The starting design is a 119-residue nanobody that sits against a largely helical surface of its target, a YdhG-like domain-containing protein.

Target sequence: MGTIDDYLGGLDDHDRAAIERVYAIARELVPEAEQGTSYGMPALIYHGKPLLSVMRTKKHIGVYPFGQDAVTAAAPLLDGFDHDKGTIRFQPNTPLPDDTIAAFVLFRRDQIG

Starting binder sequence: EVQLVESGGGLVQPGGSLRLSCAASGRTFSELTMGWFRQAPGQEREFVALITPGDGKTDYSDSAKGRFTISRDNAKNTVYLQMNSLKPEDTGVYFCAALALRGRPDLYWGQGTQVTVSS

Predicted structure:
């Protein structure tokens, strides 16, 4: 089992389902990505660099695409979701749209190269 | 598959203007999210502007706001970037990007066009 799988195992069902969905979409788009650790967080690693981490915090689920340009490029698709230069935030009952996830994952993938 | 061809780059003095064009083919243009990115030597490619299909919602980087305008012409399968009040820090290779979200999502890039802002 990988670092993400271990992390998911410790979450309640509601948070686990919401986070698993984001990782599943990302792994579909970037099947070469592997589970690892970056900045102390479980993360998908692509070509040795962090692609994506999704973590439950006290107030929300945080999505860390590891690049402000990935968040900025997805911004037109983030209406209704709180975000800043390095983080996108959502609640489990208001999930990010598939298209939004695809946008920031694909931009980060191509930034890594 | 989407093919993108940029044009309109060149040498311009500070304060000048350029209009970049990007012709798209291979998929239904009206369904593509279109954008512009730029890359200076030794730097990562950075976001400049983006325009959604349908409602044509736009977004800009902080450096582009107020100076650059993205627009699209679906009849000509073309996206434009009007760049005004150009500064030396705008120098770089400008890439057109197309994000296809219908069907299998994917991201396509053009070859880039050089913009040089210098006295």
């Amino acid at each position: 089992m990988g670092t993400i799988d271990d992390y998911l195992g410790g979450l309640d069902d509601h948070d686990r389902a919401a986070i698993e969905r984001v990782y599943a979409i990302a792994r579909e788009l970037v099947p070469e990505a592997e589970q690892g650790t970056s900045y102390g967080m479980p993360a998908l690693i692509y070509h040795g660099k962090p692609l994506l981490s999704v973590m439950r915090t006290k107030k929300h689920i945080g999505v860390y695409p590891f690049g402000q340009d990935a968040v900025t490029a997805a911004a037109p698709l983030l209406d209704g979701f709180d975000h800043d230069k390095g983080t996108i935030r959502f609640q489990p009952n208001t999930p990010l749209p598939d298209d939004t996830i695809a946008a920031f994952v694909l931009f980060r993938r191509d930034q890594i190269g | 598959e989407v093919q993108l061809v940029e044009s309109g780059g060149g040498l311009v003095q500070p304060g000048g203007s350029l209009r970049l064009s990007c012709a798209a083919s291979g998929r239904t243009f009206s369904e593509l999210t279109m954008g512009w990115f730029r890359q200076a030597p030794g730097q990562e490619r950075e976001f400049v502007a983006l325009i959604t299909p349908g409602d044509g919602k736009t977004d800009y980087s902080d450096s582009a706001k107020g100076r650059f305008t993205i627009s699209r012409d679906n009849a000509k399968n073309t996206v434009y970037l009007q760049m005004n009040s150009l500064k030396p820090e705008d120098t770089g290779v400008y890439f057109c990007a197309a994000l296809a979200l219908r069907g299998r999502p994917d991201l396509y890039w053009g070859q880039g066009t050089q913009v040089t802002v210098s006295s």

Residues are numbered sequentially along each chain, with no antibody scheme applied. All structures and outcomes described here are computed predictions that no measurement has verified.

In the binder's CDR3, Leu107 rests on target Leu106, Phe107 and Asp110, while Leu99, Leu101 and Pro105 add packing and Arg104 and Asp106 form salt bridges. In CDR2, Leu50 and Asp59 meet target Pro76, and Lys57 pairs with target Asp79. Framework residues Phe37, Glu44, Phe47 and Trp109 complete the binder's face. Each mutant is compared with the baseline, the best design so far, and its swaps are kept only if it improves on that design.

Were the binder to take on T33Y, the predicted result would be improved binding. Thr33 in CDR1 has no lasting contact with the target, whereas tyrosine reaches target Leu77. The larger ring probably covers hydrophobic surface that threonine is too short to touch. Binder Phe47 also gains a backbone hydrogen bond to target Asp69, and T33Y enters the baseline.

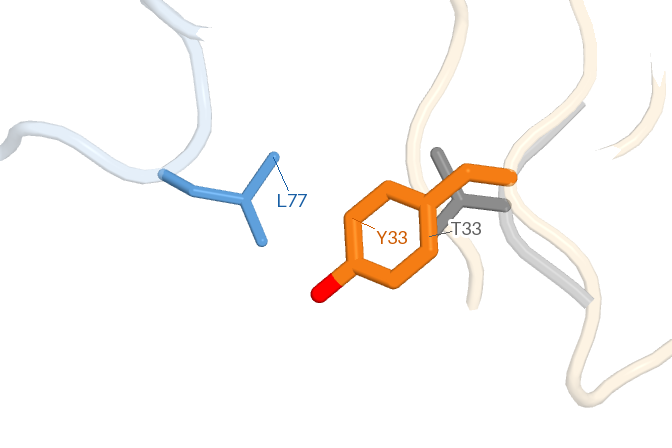
T33Y beside target Leu77, with the old side chain in gray, the new one in orange and the target in blue. Only one of the repeated predictions is pictured each time, with dashes for its possible hydrogen bonds; the discussion ignores those that don't recur across predictions.

Binding is next modelled for L99M, which hurts it. Both side chains lie against target Ala103, but binder Phe47 loses its hydrogen bond to target Asp69. Flexible methionine may hold this part of CDR3 less firmly than branched leucine.

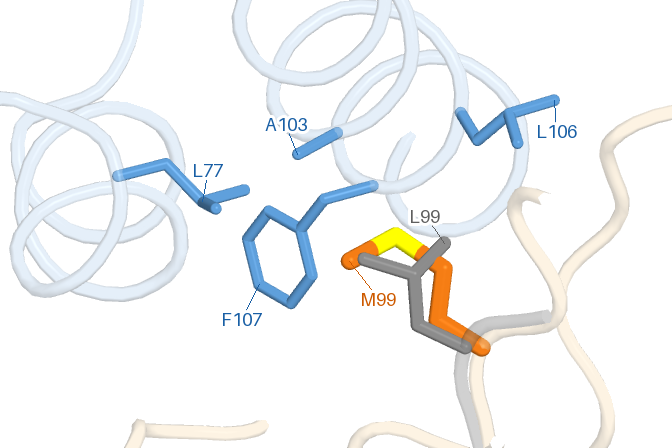
L99M among target Leu77, Ala103, Leu106 and Phe107.

If the binder is edited by L99M/L101G, it is expected to bind far less strongly. The two leucines normally touch target Ala103 and Asp99, respectively, and the mutant cannot be placed reliably. Glycine may compound the cost of methionine by removing a side chain and loosening the loop.

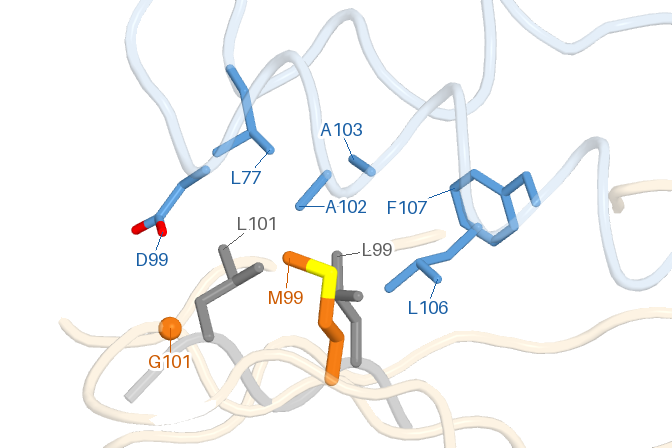
L99M/L101G near target Leu77, Asp99 and Ala103.

The computed outcome of D106E is a complex of about the same stability. Either acid forms a salt bridge with target Arg109, suggesting that charge matters more than length here. Binder Arg104 gains a hydrogen bond to the backbone of target Glu28 without evident benefit, so the baseline keeps Asp106.

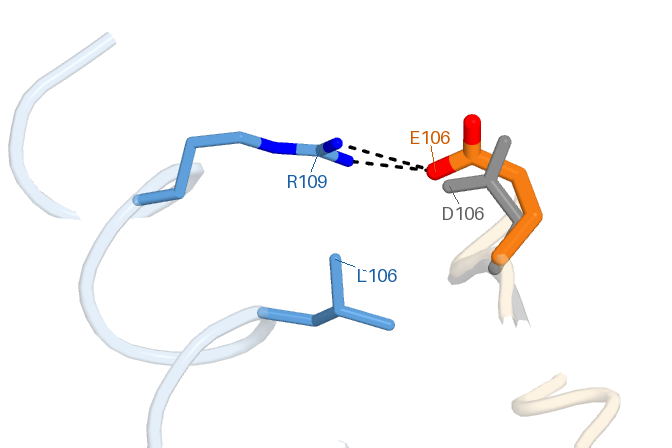
D106E beside target Leu106 and Arg109.

With P105M/L107Q, the predicted result would be a large loss of binding. In the baseline, Pro105 touches target Leu29 and Leu107 covers target Leu106 and Phe107; the mutant has no dependable pose. Polar glutamine plausibly suits that hydrophobic patch poorly, although the two swaps cannot be separated.

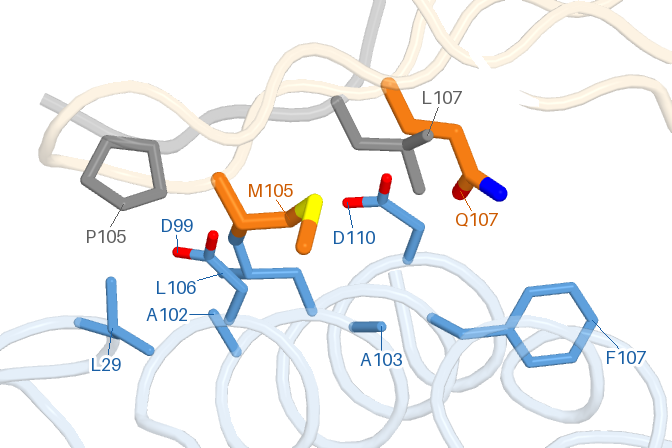
P105M/L107Q with target Leu29, Leu106, Phe107 and Asp110.

Binding is computed for L107F alone, which hurts it severely. Leucine's fit against target Leu106, Phe107 and Asp110 gives way to an uncertain placement of the whole binder. Phenylalanine is also hydrophobic, so the site appears to select for size and shape too.

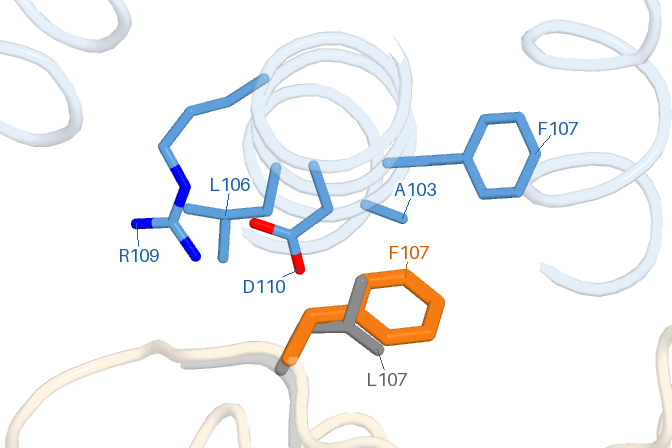
Binder swap L107F facing target Leu106, Phe107 and Asp110.

Edited by Y33V/K57H/L107W, the binder is predicted to bind much more weakly. No convincing complex emerges once the residues meeting target Leu77, Asp79 and Phe107 all change. Valine has less reach, mostly neutral histidine is a poor salt-bridge partner, and tryptophan is bulky; any of these could contribute.

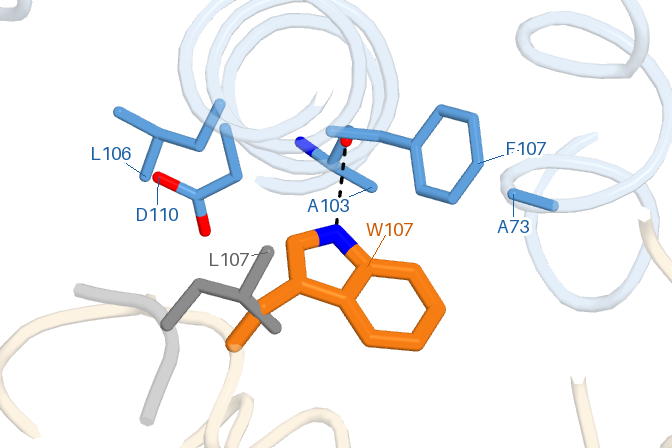
L107W with target Ala73, Leu106, Phe107 and Asp110.

R104K leaves the modelled complex essentially as stable as before. Although Arg104 meets target Glu28 in the starting design, it holds no persistent contact in the baseline, and neither does lysine. That probably explains the indifference, and arginine stays.

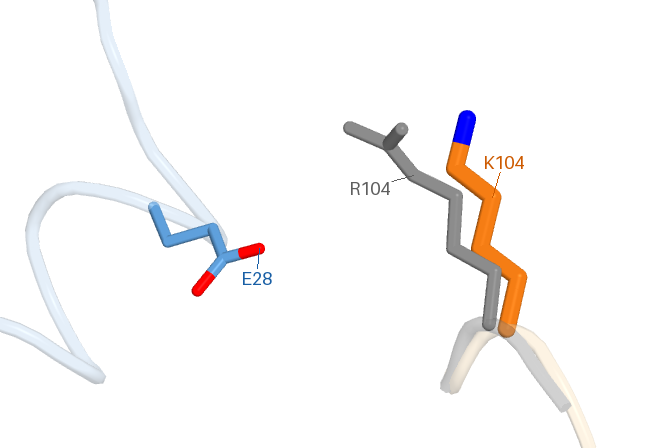
R104K near target Glu28.

Were the binder to adopt L107P, binding would be expected to fall. Proline keeps target Phe107 but gives up Leu106 and Asp110, and the binder shifts. Its Tyr33 moves from target Leu77 to Pro76, while its Phe47 and Leu50 leave target Ala73 and Pro76. A new salt bridge from binder Glu44 to target Lys49 apparently cannot compensate.

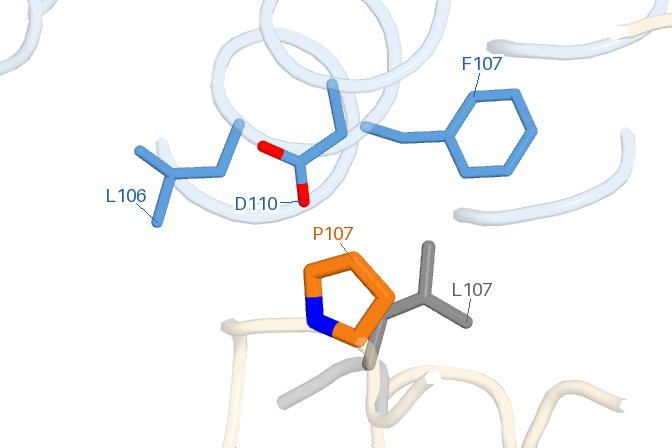
L107P by target Leu106, Phe107 and Asp110, with the old binder superposed on the new pose.

Modelling Y33I/P105L/L107F shows it hurting binding badly. The original residues touch target Leu77, Leu29 and the patch around Phe107, but the mutant's position is too uncertain to assign contacts. Since L107F is very damaging alone, little can be inferred about its companions.

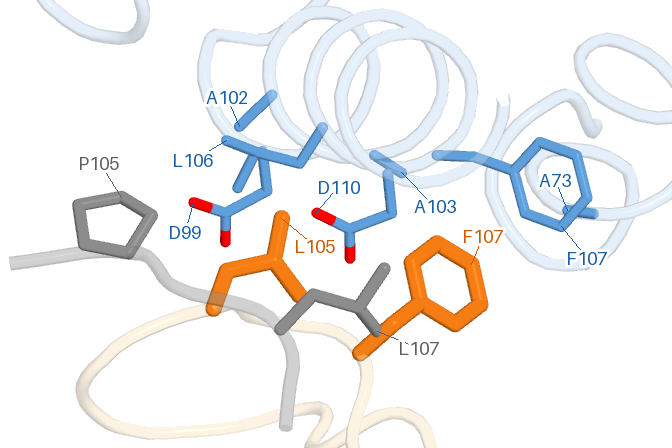
P105L and L107F among target Asp99, Ala102, Leu106 and Phe107.

If given L50R/L101V/L107I, the binder is expected to hold the target far less tightly. Baseline packing on target Pro76, Asp99 and the Phe107 patch is replaced by no trustworthy arrangement. Arginine brings charge to a nonpolar contact, and valine and isoleucine branch closer to the backbone than leucine, but the blame cannot be apportioned.

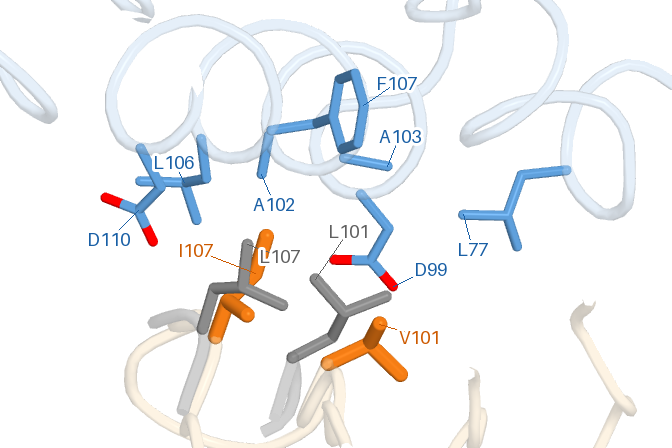
L101V and L107I near target Asp99, Leu106, Phe107 and Asp110.

The predicted outcome of L50K is a less stable complex. Lysine still touches target Pro76, and binder Tyr33 gains a hydrogen bond to target Asp99, but binder Phe47 loses its hold on target Asp69 and Ala73. A charged group at position 50 seems to disturb the neighbouring packing.

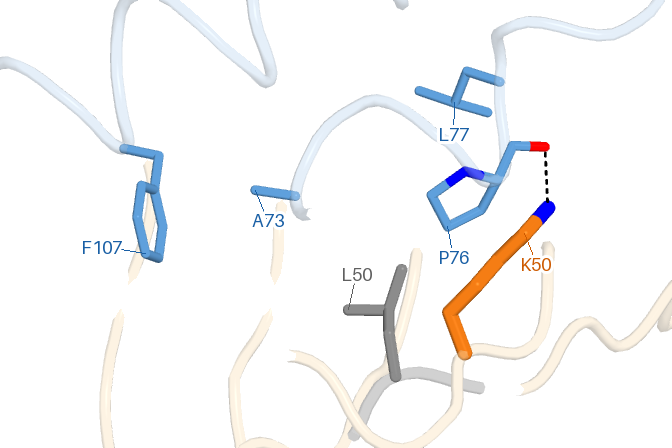
L50K with target Ala73, Pro76, Leu77 and Phe107.

Taking on D59Y/P105R would bring a predicted gain in binding. Binder Tyr59 keeps aspartate's contact with target Pro76 and adds Ala75. Binder Arg105 trades proline's contact with target Leu29 for a salt bridge to Asp99 and packing on Ala102, while binder Phe47 stops packing against target Asp69. The charge pair is a plausible benefit, but neither swap is isolated, and both join the baseline.

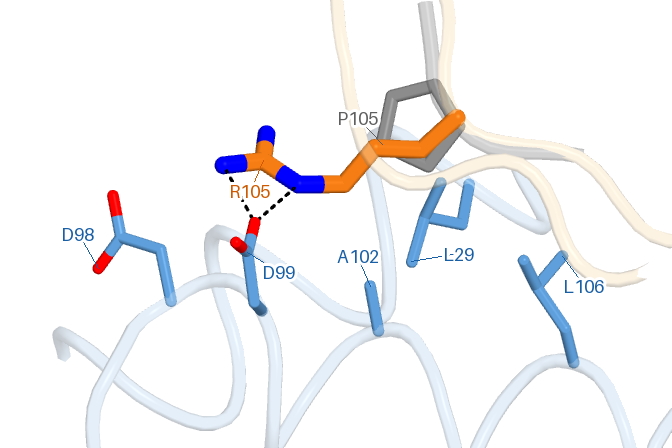
P105R among target Leu29, Asp98, Asp99 and Ala102.

Binding is then computed for L107H, which weakens it greatly. Histidine retains target Phe107 and hydrogen-bonds to Asp110, but loses leucine's contact with target Leu106. Even with binder Phe47 back against target Asp69, a polar bond seems a poor exchange for close hydrophobic packing.

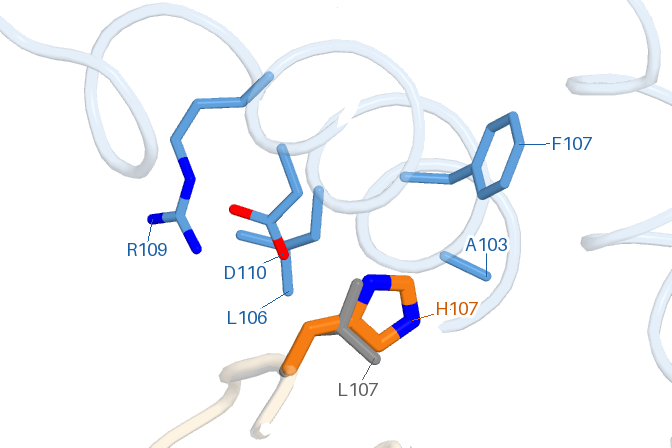
L107H facing target Leu106, Phe107 and Asp110.

If the binder carries I50L's reverse, L50I, it is predicted to bind more strongly. Isoleucine preserves the contact with target Pro76 and also reaches Phe107, so its different branching may fit the space between them better. Binder Tyr33 and Phe47 gain packing on target Pro76 and Asp69, respectively, and binder Glu44 exchanges its hydrogen bond to target Gln111 for packing. The swap is kept.

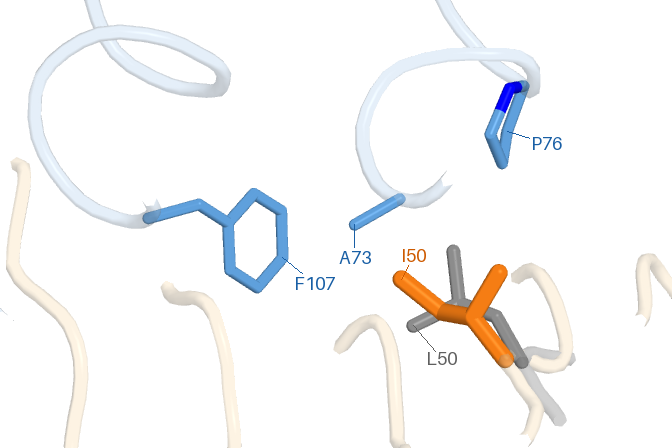
L50I beside target Ala73, Pro76 and Phe107.

Y33V/L107P strongly destabilizes the modelled complex. It replaces the ring lying on target Pro76 and Leu77 along with the leucine on the Phe107 patch, and no reliable pose remains. Proline alone does less harm in an earlier baseline, which suggests that losing tyrosine adds to the damage.

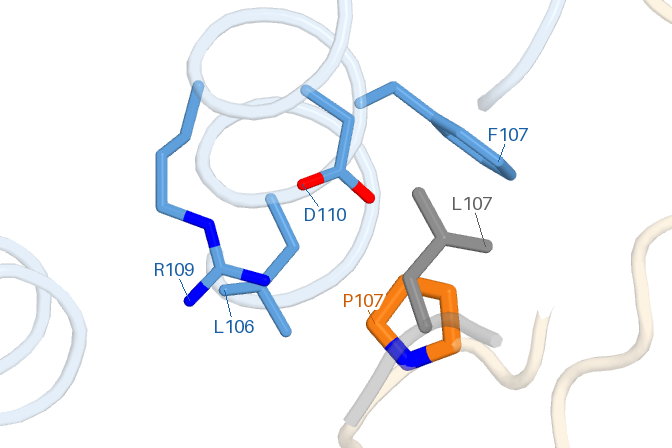
L107P with target Leu106, Phe107, Arg109 and Asp110.

Were Y33F/L99F introduced, the expected result would be a steep loss of binding. Phe33 preserves tyrosine's contacts with target Pro76 and Leu77, while Phe99 keeps target Ala103 but loses the contact Leu99 now makes with Phe107. Binder Glu44 and Arg105 also lose packing. Either the missing hydroxyl or the added bulk could be responsible.

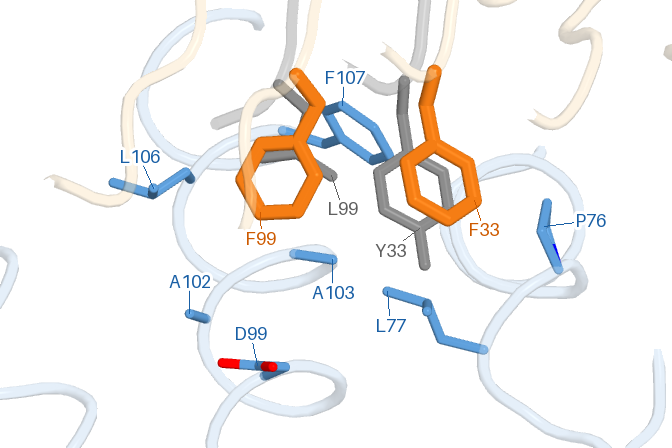
Y33F/L99F among target Pro76, Leu77, Ala103 and Phe107.

Binding is modelled for I50V/Y59N/D106E, which helps it. Val50 keeps target Pro76 and exchanges Phe107 for Ala73. Asn59 also keeps Pro76, giving up target Ala75 for a hydrogen bond to the Thr72 backbone. Glu106 forms a salt bridge with target Arg109, which aspartate by now only grazes. Binder Tyr33 gains target Phe107 and a hydrogen bond to the Ala73 backbone, perhaps because smaller neighbours let it settle closer. All three swaps pass into the baseline.

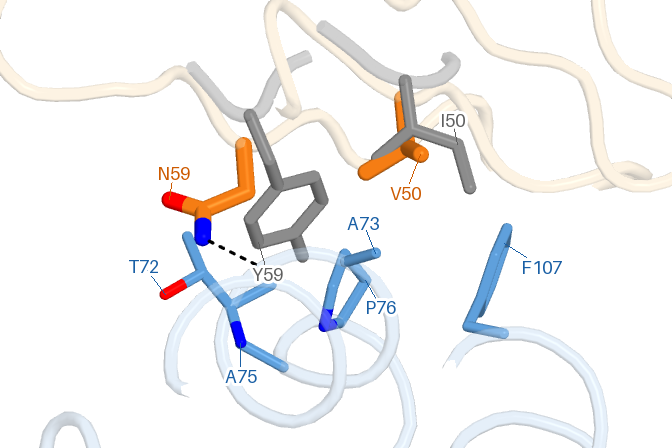
I50V and Y59N with target Thr72, Ala73, Ala75, Pro76 and Phe107.

If edited by N59Y, this binder is predicted to bind far less strongly. Tyrosine regains target Ala75 but forfeits the bond to Thr72. Binder Tyr33 loses target Ala73 and Phe107, and binder Val50 loses Ala73 too. This single reversal shows that Asn59 matters in this setting, probably because a small polar side chain lets the surrounding residues seat closely.

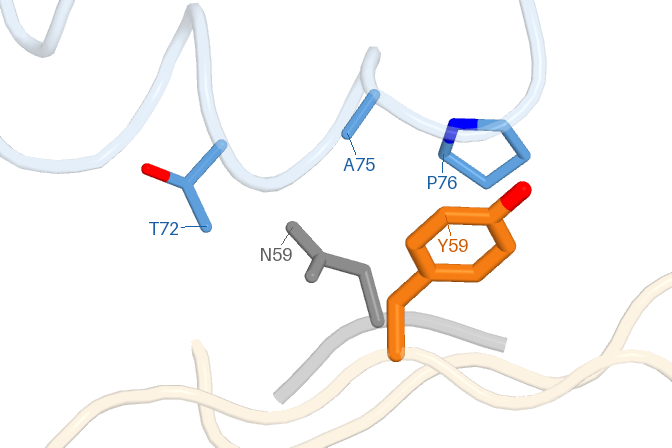
N59Y beside target Thr72, Ala75 and Pro76.

The best design overall carries T33Y/L50V/D59N/P105R/D106E. It has a confidently modelled interface and is predicted to bind far better than the start.

Final binder sequence: EVQLVESGGGLVQPGGSLRLSCAASGRTFSELYMGWFRQAPGQEREFVAVITPGDGKTNYSDSAKGRFTISRDNAKNTVYLQMNSLKPEDTGVYFCAALALRGRRELYWGQGTQVTVSS

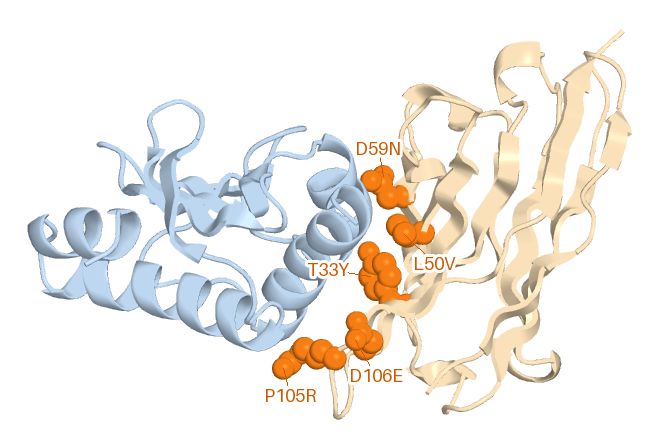
The whole final complex, with the target in pale blue, the binder in pale orange and side chains that differ from the start as orange spheres.

Against this target, the predictions favor close coverage of two neighbouring hydrophobic patches. On the one formed by target Ala103, Leu106 and Phe107, they prefer leucine at binder positions 99 and 107. Around target Ala73, Pro76 and Leu77, they prefer tyrosine at binder position 33, a compact branched hydrophobe at 50 and, alongside Val50, asparagine at 59, with Tyr33 and Asn59 bonding to the target backbone. Binder Phe37, Phe47 and Trp109 support this face, though none is varied.

At the edges, the favored design pairs binder Lys57 and Arg105 with target Asp79 and Asp99, and binder Asp62 and Glu106 with target Lys85 and Arg109, although the worth of each pair is not isolated. The predictions argue against aromatic, polar or proline replacements for binder Leu107, methionine at 99, positive charge at 50, and a return to tyrosine at 59 once its neighbours are closely seated.